The target is a BLUF domain-containing protein from Gammaproteobacteria.

Target sequence: MKLTERFEAGTWVRAAFCSEANFSHWADPRGTELEVSRILYPAPRSRHFEMIGGIFHSGDHFYLQVIEGPVESVEWYLERAEDDVRHAKFRLITADAAETRRFEPGTLRYVGGYAQLHALQVAHGLDSFNPYRYTAEMIEDFVALADEQDSARASR

Starting antibody Fv, numbered sequentially along each chain: VH: QVQLVESGGGVVQPGRSLRLSCAASGFTLSNDKMHWVRQAPGKGLEWVAIIKGVLERKYYADSVKGRFTISRDNSKNTLHLQMNSLRAEDTAIYYCARAIEGPINSLHDHYMDVWGQGTTVTVSS VL: QSVLTQPPSVSEAPRQRVTISCSGSSSNIGAGTVNWYQQFPGKAPKLLIYYNKKRPSGVSDRFSGSKSGTSASLAISGLQSEDEAYYYCAAYDYSRKVDVFGGGTKLTVL

This is the structural model for those sequences.
Amino acid sequence: MKLTERFEAGTWVRAAFCSEANFSHWADPRGTELEVSRILYPAPRSRHFEMIGGIFHSGDHFYLQVIEGPVESVEWYLERAEDDVRHAKFRLITADAAETRRFEPGTLRYVGGYAQLHALQVAHGLDSFNPYRYTAEMIEDFVALADEQDSARASR
Amino acid sequence: QVQLVESGGGVVQPGRSLRLSCAASGFTLSNDKMHWVRQAPGKGLEWVAIIKGVLERKYYADSVKGRFTISRDNSKNTLHLQMNSLRAEDTAIYYCARAIEGPINSLHDHYMDVWGQGTTVTVSS
Amino acid sequence: QSVLTQPPSVSEAPRQRVTISCSGSSSNIGAGTVNWYQQFPGKAPKLLIYYNKKRPSGVSDRFSGSKSGTSASLAISGLQSEDEAYYYCAAYDYSRKVDVFGGGTKLTVL
């Protein structure tokens, strides 16, 4: 289903999706995170991409991204992401109107901190990073964890 | 068959407390979203509270915040509403309802597909 | 006062079509989806329309929902006496962070 059928034009939305790595033809010896960055920035000169802000995490060949922006730009991004052959099994997890903007447009930032993320997963009854098992509530808490990491980094 | 049955309503004086219960059968109260919705005599529906997720996050209408507490006992498959400091304007039929999500998971886009028959609370002197 | 505005009542003759409006704002109907509930006197509400226009199993295709901008509409065609009920629209309100209902519309079949 298209987000533009669900949300009015210009509505600020936040969406989460996951996928599995499919890098066998594209693997860079410097590692999986470099391959993920190539997926995350497929068209940096696009007007739609300049309106998108977000976060991502990768592990165990899984990718999780949370992006936000005007619904047309978010839908544009999701369509490109779904068609990208460097990953497979694209699944949109959540999509909601966003009352506040959380991520700087034109930037996708990696969310690390395995100990904090692991603790959060345990609190939600999860034993490992598998975003196909994430609920909407887990996505909300993942976004909040990223805000906390931004605040910590911004304080020097 | 999926069913919700409310109980615990009654007639009480202002300032007193009541505890409502909602027994679920035909499904397990798990990490799903559960609501309380009320309807004053001759009036429309008013949303009261939700409990959701494995962390049991709780949200309330401004009219009841600080006075009402929603809770869930998964071992007894029961939802509760503790109502303290009751006021005349709390007089209503109280329904519990189960919410489901649409084709895409959402924090907010949910639909109340199963309702109980309600329990009546009357607050008068 | 209800956050979502509905006419207090509508009436129409049997076999005709009636439309019940629901007016909201960019923080509720404009941002998300609209549900409709049917309630007979003395009974609990029943889900009639969800996700703006979808019908649950067992709901007649005489009922249809639509949304445009910050407003939603419930249409009932081929009106029958058993359609006499109260009808409520509902949505989440992102600014209030709560679910909201319309005030309800009493449908009378003349």

All structures and outcomes here are computed by a model, not measured in an experiment.

## Heavy-chain K52R + N105H

Lys52 lies in CDR-H2 and Asn105 in CDR-H3. Neither has reliable contacts, since the starting design has no settled pose. Is heavy-chain K52R + N105H predicted to outperform it?

Yes, by a wide margin, and this variant becomes the incumbent, the design to beat. Arg52 forms salt bridges with the target's helical Glu137 and Glu140, while His105 rests against target Ile93 and hydrogen-bonds to it, backbone to backbone. Arginine's broad charged group plausibly suits the paired acids, though either substitution could drive the gain.

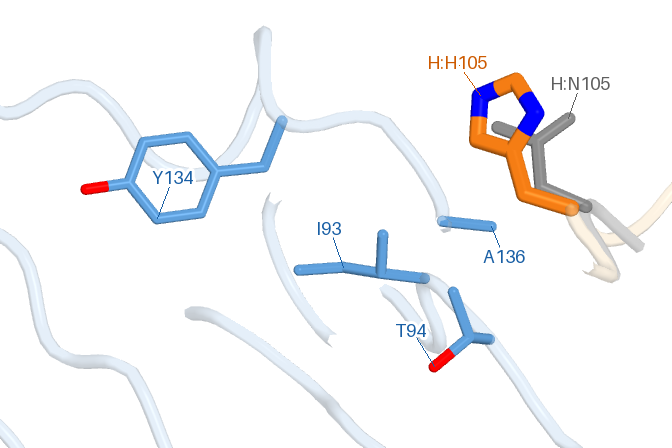
Heavy-chain N105H near target Ile93, Thr94, Tyr134 and Ala136, with the old side chain gray, the new one orange and the target's residues blue. These views use one predicted model apiece and draw its polar contacts as dashes; the text counts only contacts that most of the models share.

## Light-chain Y94Q

Tyr94 in CDR-L3 lies against target Ala97. Is predicted binding preserved, improved or reduced following light-chain Y94Q?

Improved, and the substitution is carried forward. Gln94 touches target Ala97, Ala98 and Glu99, where a strand gives way to a loop. A flexible side chain probably follows this stretch better than a rigid ring.

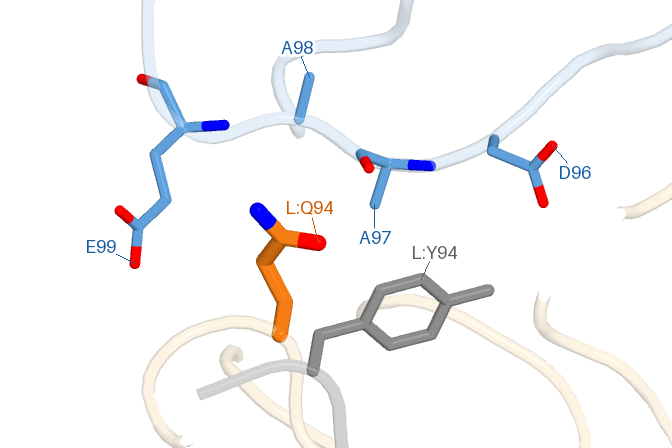
Light-chain Y94Q near target Asp96, Ala97, Ala98 and Glu99.

## Heavy-chain S106T + D109S

In CDR-H3, Ser106 hydrogen-bonds to target Asp96, and Asp109 makes a salt bridge with target Arg6. What is the predicted consequence of heavy-chain S106T + D109S?

A steep decline. The model no longer places the antibody with confidence. Serine gives up the charge that pairs with Arg6, and threonine's extra methyl may crowd the Asp96 contact, but their effects cannot be separated.

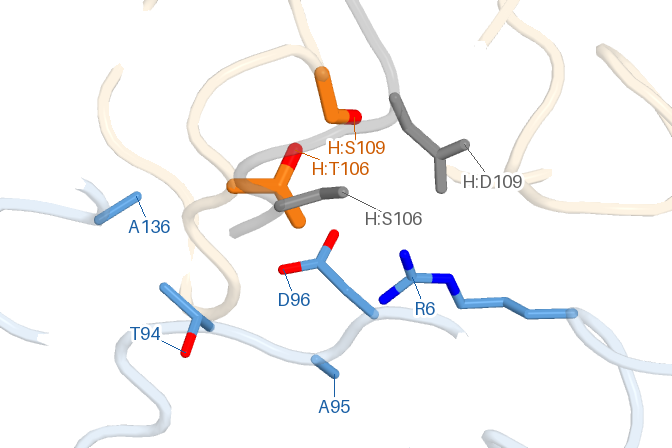
Heavy-chain S106T + D109S near target Arg6, Thr94, Ala95, Asp96 and Ala136.

## Heavy-chain H108K

His108 in CDR-H3 sits against target Asp96, with a backbone hydrogen bond to it. Does heavy-chain H108K improve predicted binding, or is it a liability?

It's a liability. Lys108 still touches Asp96 and bonds to the backbone of target Ala97, but it forms no salt bridge and loses the backbone bond to Asp96. Heavy-chain His105 also stops packing against target Ile93, suggesting that lysine disturbs how the loop sits.

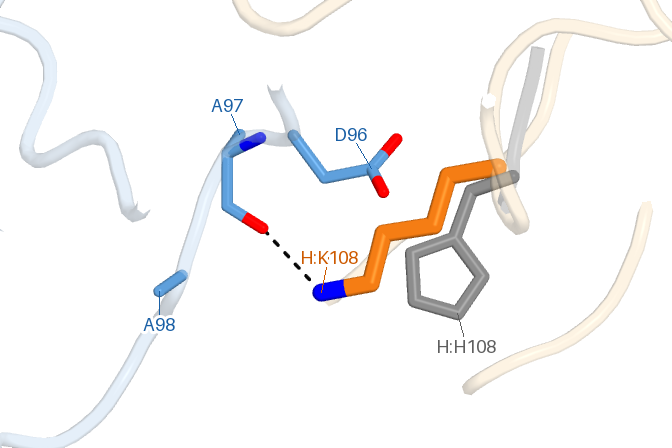
Heavy-chain H108K near target Asp96, Ala97 and Ala98.

## Heavy-chain L55I + L107V

Leu55 in CDR-H2 touches target Asp141. Leu107 in CDR-H3 rests on target Ala136, Glu137 and Glu140, and its backbone bonds to target Asp96. Does heavy-chain L55I + L107V compromise predicted binding relative to the incumbent?

Yes, severely, leaving no dependable pose. Both new side chains stay hydrophobic but branch closer to the backbone. That shape may fit poorly at one of the sites, though this variant cannot show which.

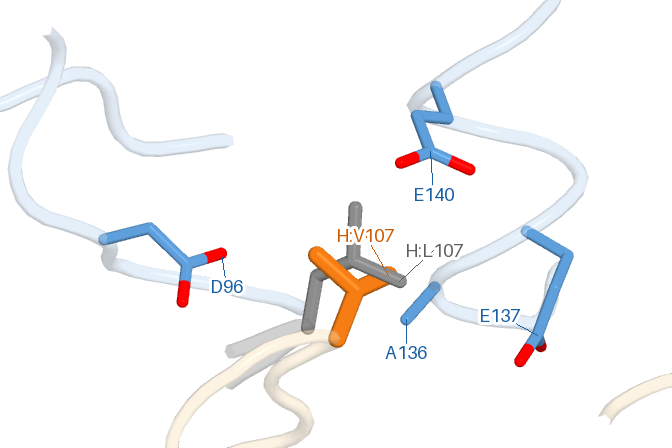
Heavy-chain L107V near target Asp96, Ala136, Glu137 and Glu140.

## Heavy-chain G53R + V54L

In CDR-H2, Gly53 grazes target Glu137, and Val54 meets the target's helical Ala123 and His124. Is it true that heavy-chain G53R + V54L is predicted to bind more poorly than the incumbent?

Yes, far more poorly, and the pose becomes uncertain. Arginine might seem a good match for Glu137, but both substitutions add bulk, perhaps more than fits. Losing glycine may also strain the loop.

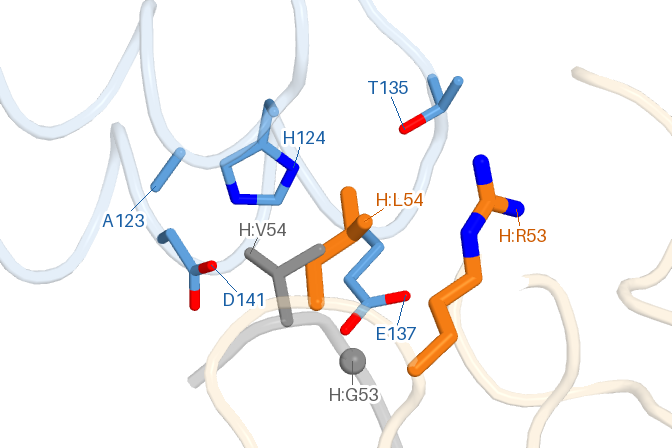
Heavy-chain G53R + V54L near target Ala123, His124, Thr135, Glu137 and Asp141.

## Light-chain Q94N

Gln94 in CDR-L3 spans target Ala97, Ala98 and Glu99. Is light-chain Q94N predicted to outperform the incumbent?

No, it underperforms. Asn94 only brushes Glu99. Heavy-chain Asp109 gains packing against target Arg6, but light-chain Gly30 loses its backbone bond with target Glu8. Asparagine keeps the amide and is one carbon shorter, so reach appears to matter here.

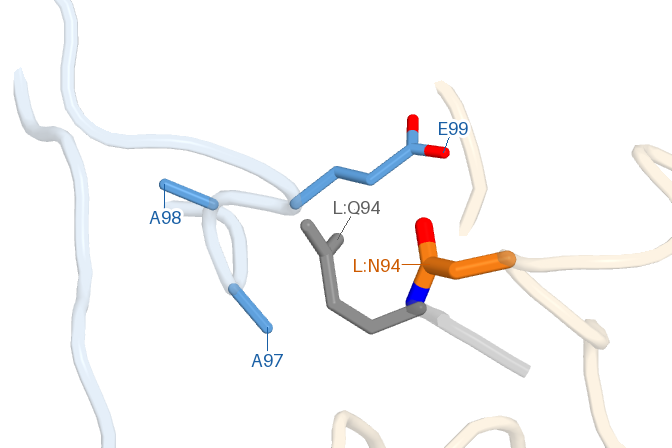
Light-chain Q94N near target Ala97, Ala98 and Glu99.

## Heavy-chain Y59V + S106E

Tyr59 in CDR-H2 has no consistent contact with the target, while Ser106 in CDR-H3 hydrogen-bonds to target Asp96. Is predicted binding preserved, improved or reduced following heavy-chain Y59V + S106E?

Greatly reduced, with no reliable pose. Glutamate puts a larger, negative side chain beside Asp96, which could repel it. Tyr59 may also support its own loop, so the cause remains open.

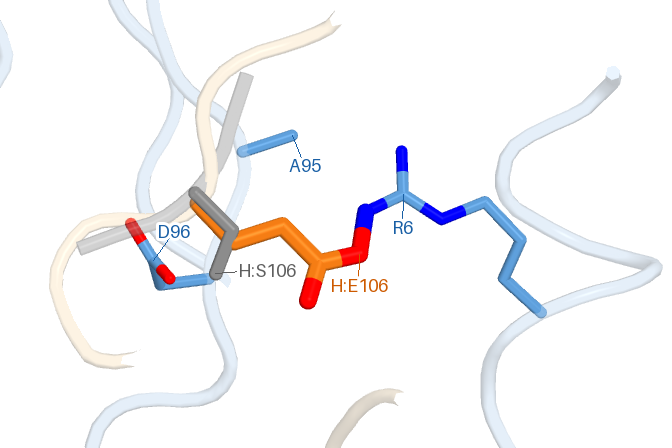
Heavy-chain S106E near target Arg6, Ala95 and Asp96.

## Light-chain G30R + G32T

In CDR-L1, Gly30 shares a backbone hydrogen bond with target Glu8, and Gly32 skims target Arg6 and Phe7. What does light-chain G30R + G32T do to predicted binding?

It brings a large decline. Arg30 only grazes target Glu8, Ala9 and Thr11, and Thr32 makes no lasting contact. Light-chain Gln94 gains a bond to the backbone of target Ala97, but the Glu8 bond disappears, as does one from light-chain Lys67 to the Arg6 backbone. One or both glycines probably allow a close approach that side chains obstruct.

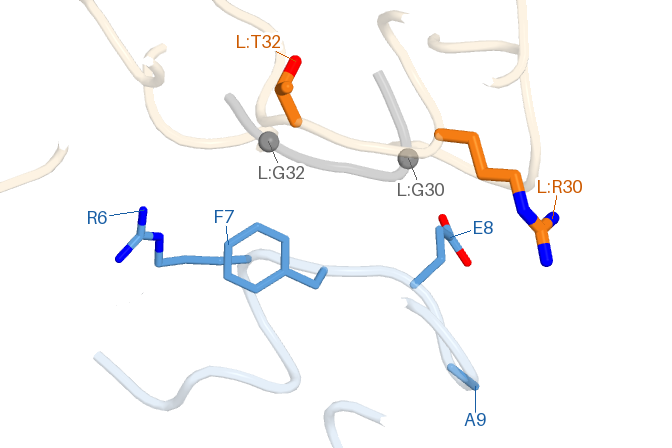
Light-chain G30R + G32T near target Arg6, Phe7, Glu8 and Ala9.

## Heavy-chain I104W + light-chain S26I

Ile104 in CDR-H3 lies against target Arg6, with a backbone hydrogen bond to it. Ser26 in CDR-L1 has only a glancing contact with target Glu8. Is heavy-chain I104W + light-chain S26I a predicted gain or a liability?

A serious liability, and the model finds no convincing pose. Tryptophan may be too large for its site, although replacing a small polar serine with isoleucine could also contribute.

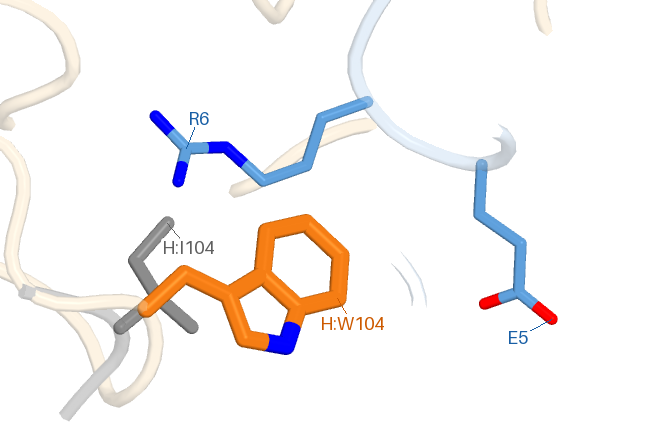
Heavy-chain I104W near target Glu5 and Arg6.

## Heavy-chain H105Q + light-chain Q94L

His105 in CDR-H3 touches target Ile93 and, in the incumbent, pairs its backbone with that of target Ala95. Gln94 in CDR-L3 covers target Ala97 through Glu99. Does heavy-chain H105Q + light-chain Q94L compromise predicted binding?

No, it's an improvement and becomes the incumbent. Gln105 pairs backbones with Ile93, hydrogen-bonds to the backbones of target Tyr134 and Ala136, and rests on target Thr135. Leu94 keeps its predecessor's contacts, suggesting that they need no amide. Light-chain Thr33 and Lys53 newly touch target Arg6 and Met1, respectively. Neither substitution can be credited alone.

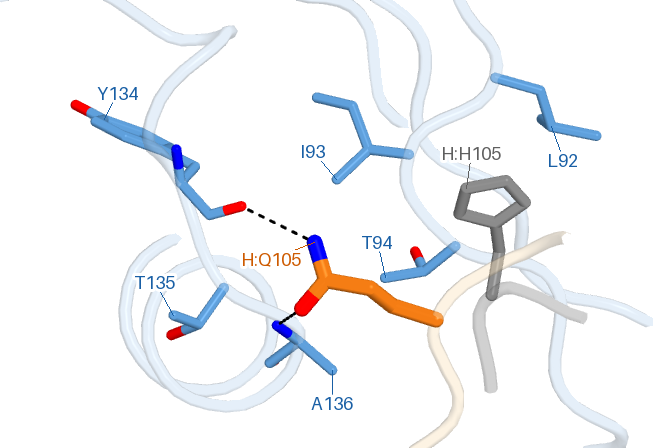
Heavy-chain H105Q near target Leu92, Ile93, Thr94, Tyr134, Thr135 and Ala136.

## Heavy-chain Q105G + L107V

In CDR-H3, Gln105 links target Ile93 to target Tyr134 through Ala136, and Leu107 contacts target Asp96, Ala136, Glu137 and Glu140. Is it true that heavy-chain Q105G + L107V is predicted to bind more poorly than the incumbent?

No, predicted binding is comparable, and the incumbent stays. Gly105 pairs its backbone with Ile93 and target Ala95, while Val107 keeps leucine's contacts. In CDR-H2, Val54 gains packing on target Ala123 and Arg57 on Glu140, while Leu55 shifts from target His124 to Asp141. Backbone pairing may therefore be enough at 105. Valine's acceptance here casts suspicion on heavy-chain L55I in the earlier pair, although the surrounding sequence differs.

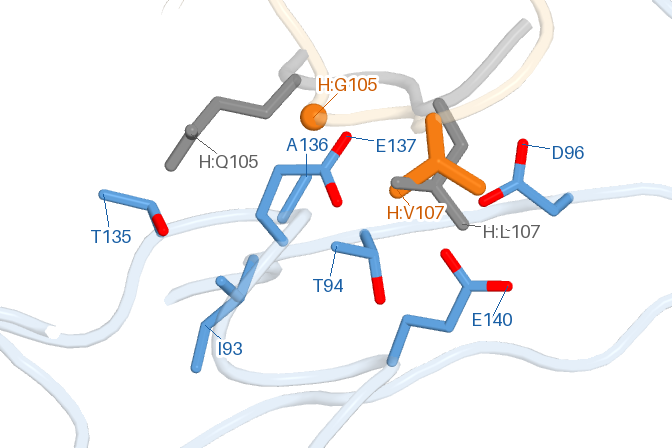
Heavy-chain Q105G + L107V near target Ile93, Thr94, Asp96, Thr135, Ala136, Glu137 and Glu140.

## Heavy-chain D109G + light-chain G32H

Asp109 in CDR-H3 forms a salt bridge with target Arg6, and Gly32 in CDR-L1 lightly touches target Arg6 and Phe7. Is heavy-chain D109G + light-chain G32H predicted to outperform the incumbent?

No, it falls far short. Gly109 has no stable contact, His32 merely brushes target Arg6, Asp96 and Ala97, and light-chain Lys53 leaves target Met1. The lost salt bridge and the added bulk are both plausible causes.

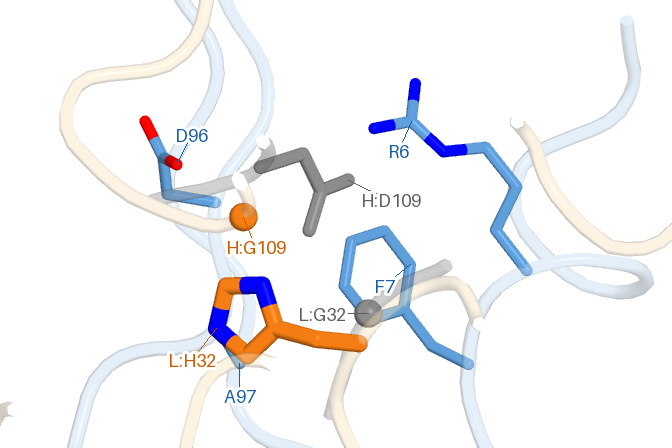
Heavy-chain D109G + light-chain G32H near target Arg6, Phe7, Asp96 and Ala97.

## Heavy-chain L107P + H108S

In CDR-H3, Leu107 bonds through its backbone to target Asp96 and rests on target Ala136, Glu137 and Glu140. His108 lies against Asp96. Is predicted binding preserved, improved or reduced following heavy-chain L107P + H108S?

Sharply reduced. Pro107 touches only Asp96 and Ala136, and has no backbone NH to donate a hydrogen bond. Ser108 bonds to Asp96, and heavy-chain Gln105 adds contacts with target Ala95 and Ala136. However, light-chain Lys53 leaves target Met1, and light-chain Lys97 loses its salt bridge with target Glu99. Proline may reshape the loop, though losing histidine could matter too.

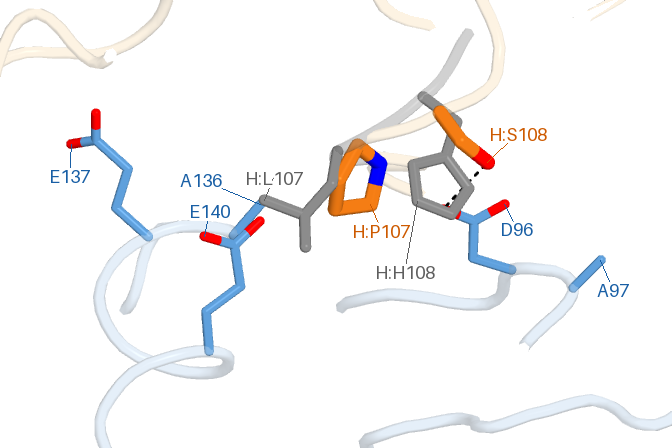
Heavy-chain L107P + H108S near target Asp96, Ala97, Ala136, Glu137 and Glu140.

## What this target wants

The best design carries heavy-chain K52R + N105Q and light-chain Y94L. It has a confident modelled interface and is predicted to bind far better than the starting design.

Final sequence: VH: QVQLVESGGGVVQPGRSLRLSCAASGFTLSNDKMHWVRQAPGKGLEWVAIIRGVLERKYYADSVKGRFTISRDNSKNTLHLQMNSLRAEDTAIYYCARAIEGPIQSLHDHYMDVWGQGTTVTVSS VL: QSVLTQPPSVSEAPRQRVTISCSGSSSNIGAGTVNWYQQFPGKAPKLLIYYNKKRPSGVSDRFSGSKSGTSASLAISGLQSEDEAYYYCAAYDLSRKVDVFGGGTKLTVL

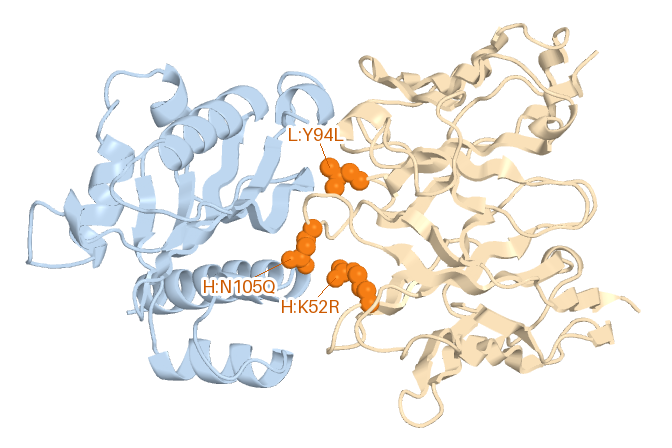
The whole final complex, with the target pale blue, the binder pale orange and side chains that differ from the start as orange spheres.

The predictions favor complementary charges: heavy-chain Arg52 and Arg57 facing the target's acidic Glu137, Glu140 and Asp141, heavy-chain Asp109 facing target Arg6, and light-chain Lys97 facing target Glu99.

Along the target strand from Leu92 to Ala97, they favor a heavy-chain loop with Ile104, backbone pairing at 105 (glutamine, or glycine alongside Val107), a small hydroxyl at 106, leucine or that valine at 107, and histidine at 108. Heavy-chain Val54 and Leu55 cover target His124. Light-chain 94 does best with a flexible side chain of sufficient reach, such as leucine or glutamine, while light-chain glycines at 30 and 32 appear to leave room for target Arg6 through Glu8.

The predictions disfavor tyrosine or asparagine at light-chain 94 and lysine at heavy-chain 108. With less certainty, since these substitutions came in pairs, they also argue against enlarging those glycines and, in the heavy chain, against added bulk at 53, 54, 104 or 106, isoleucine at 55, proline at 107 and removing the acid at 109.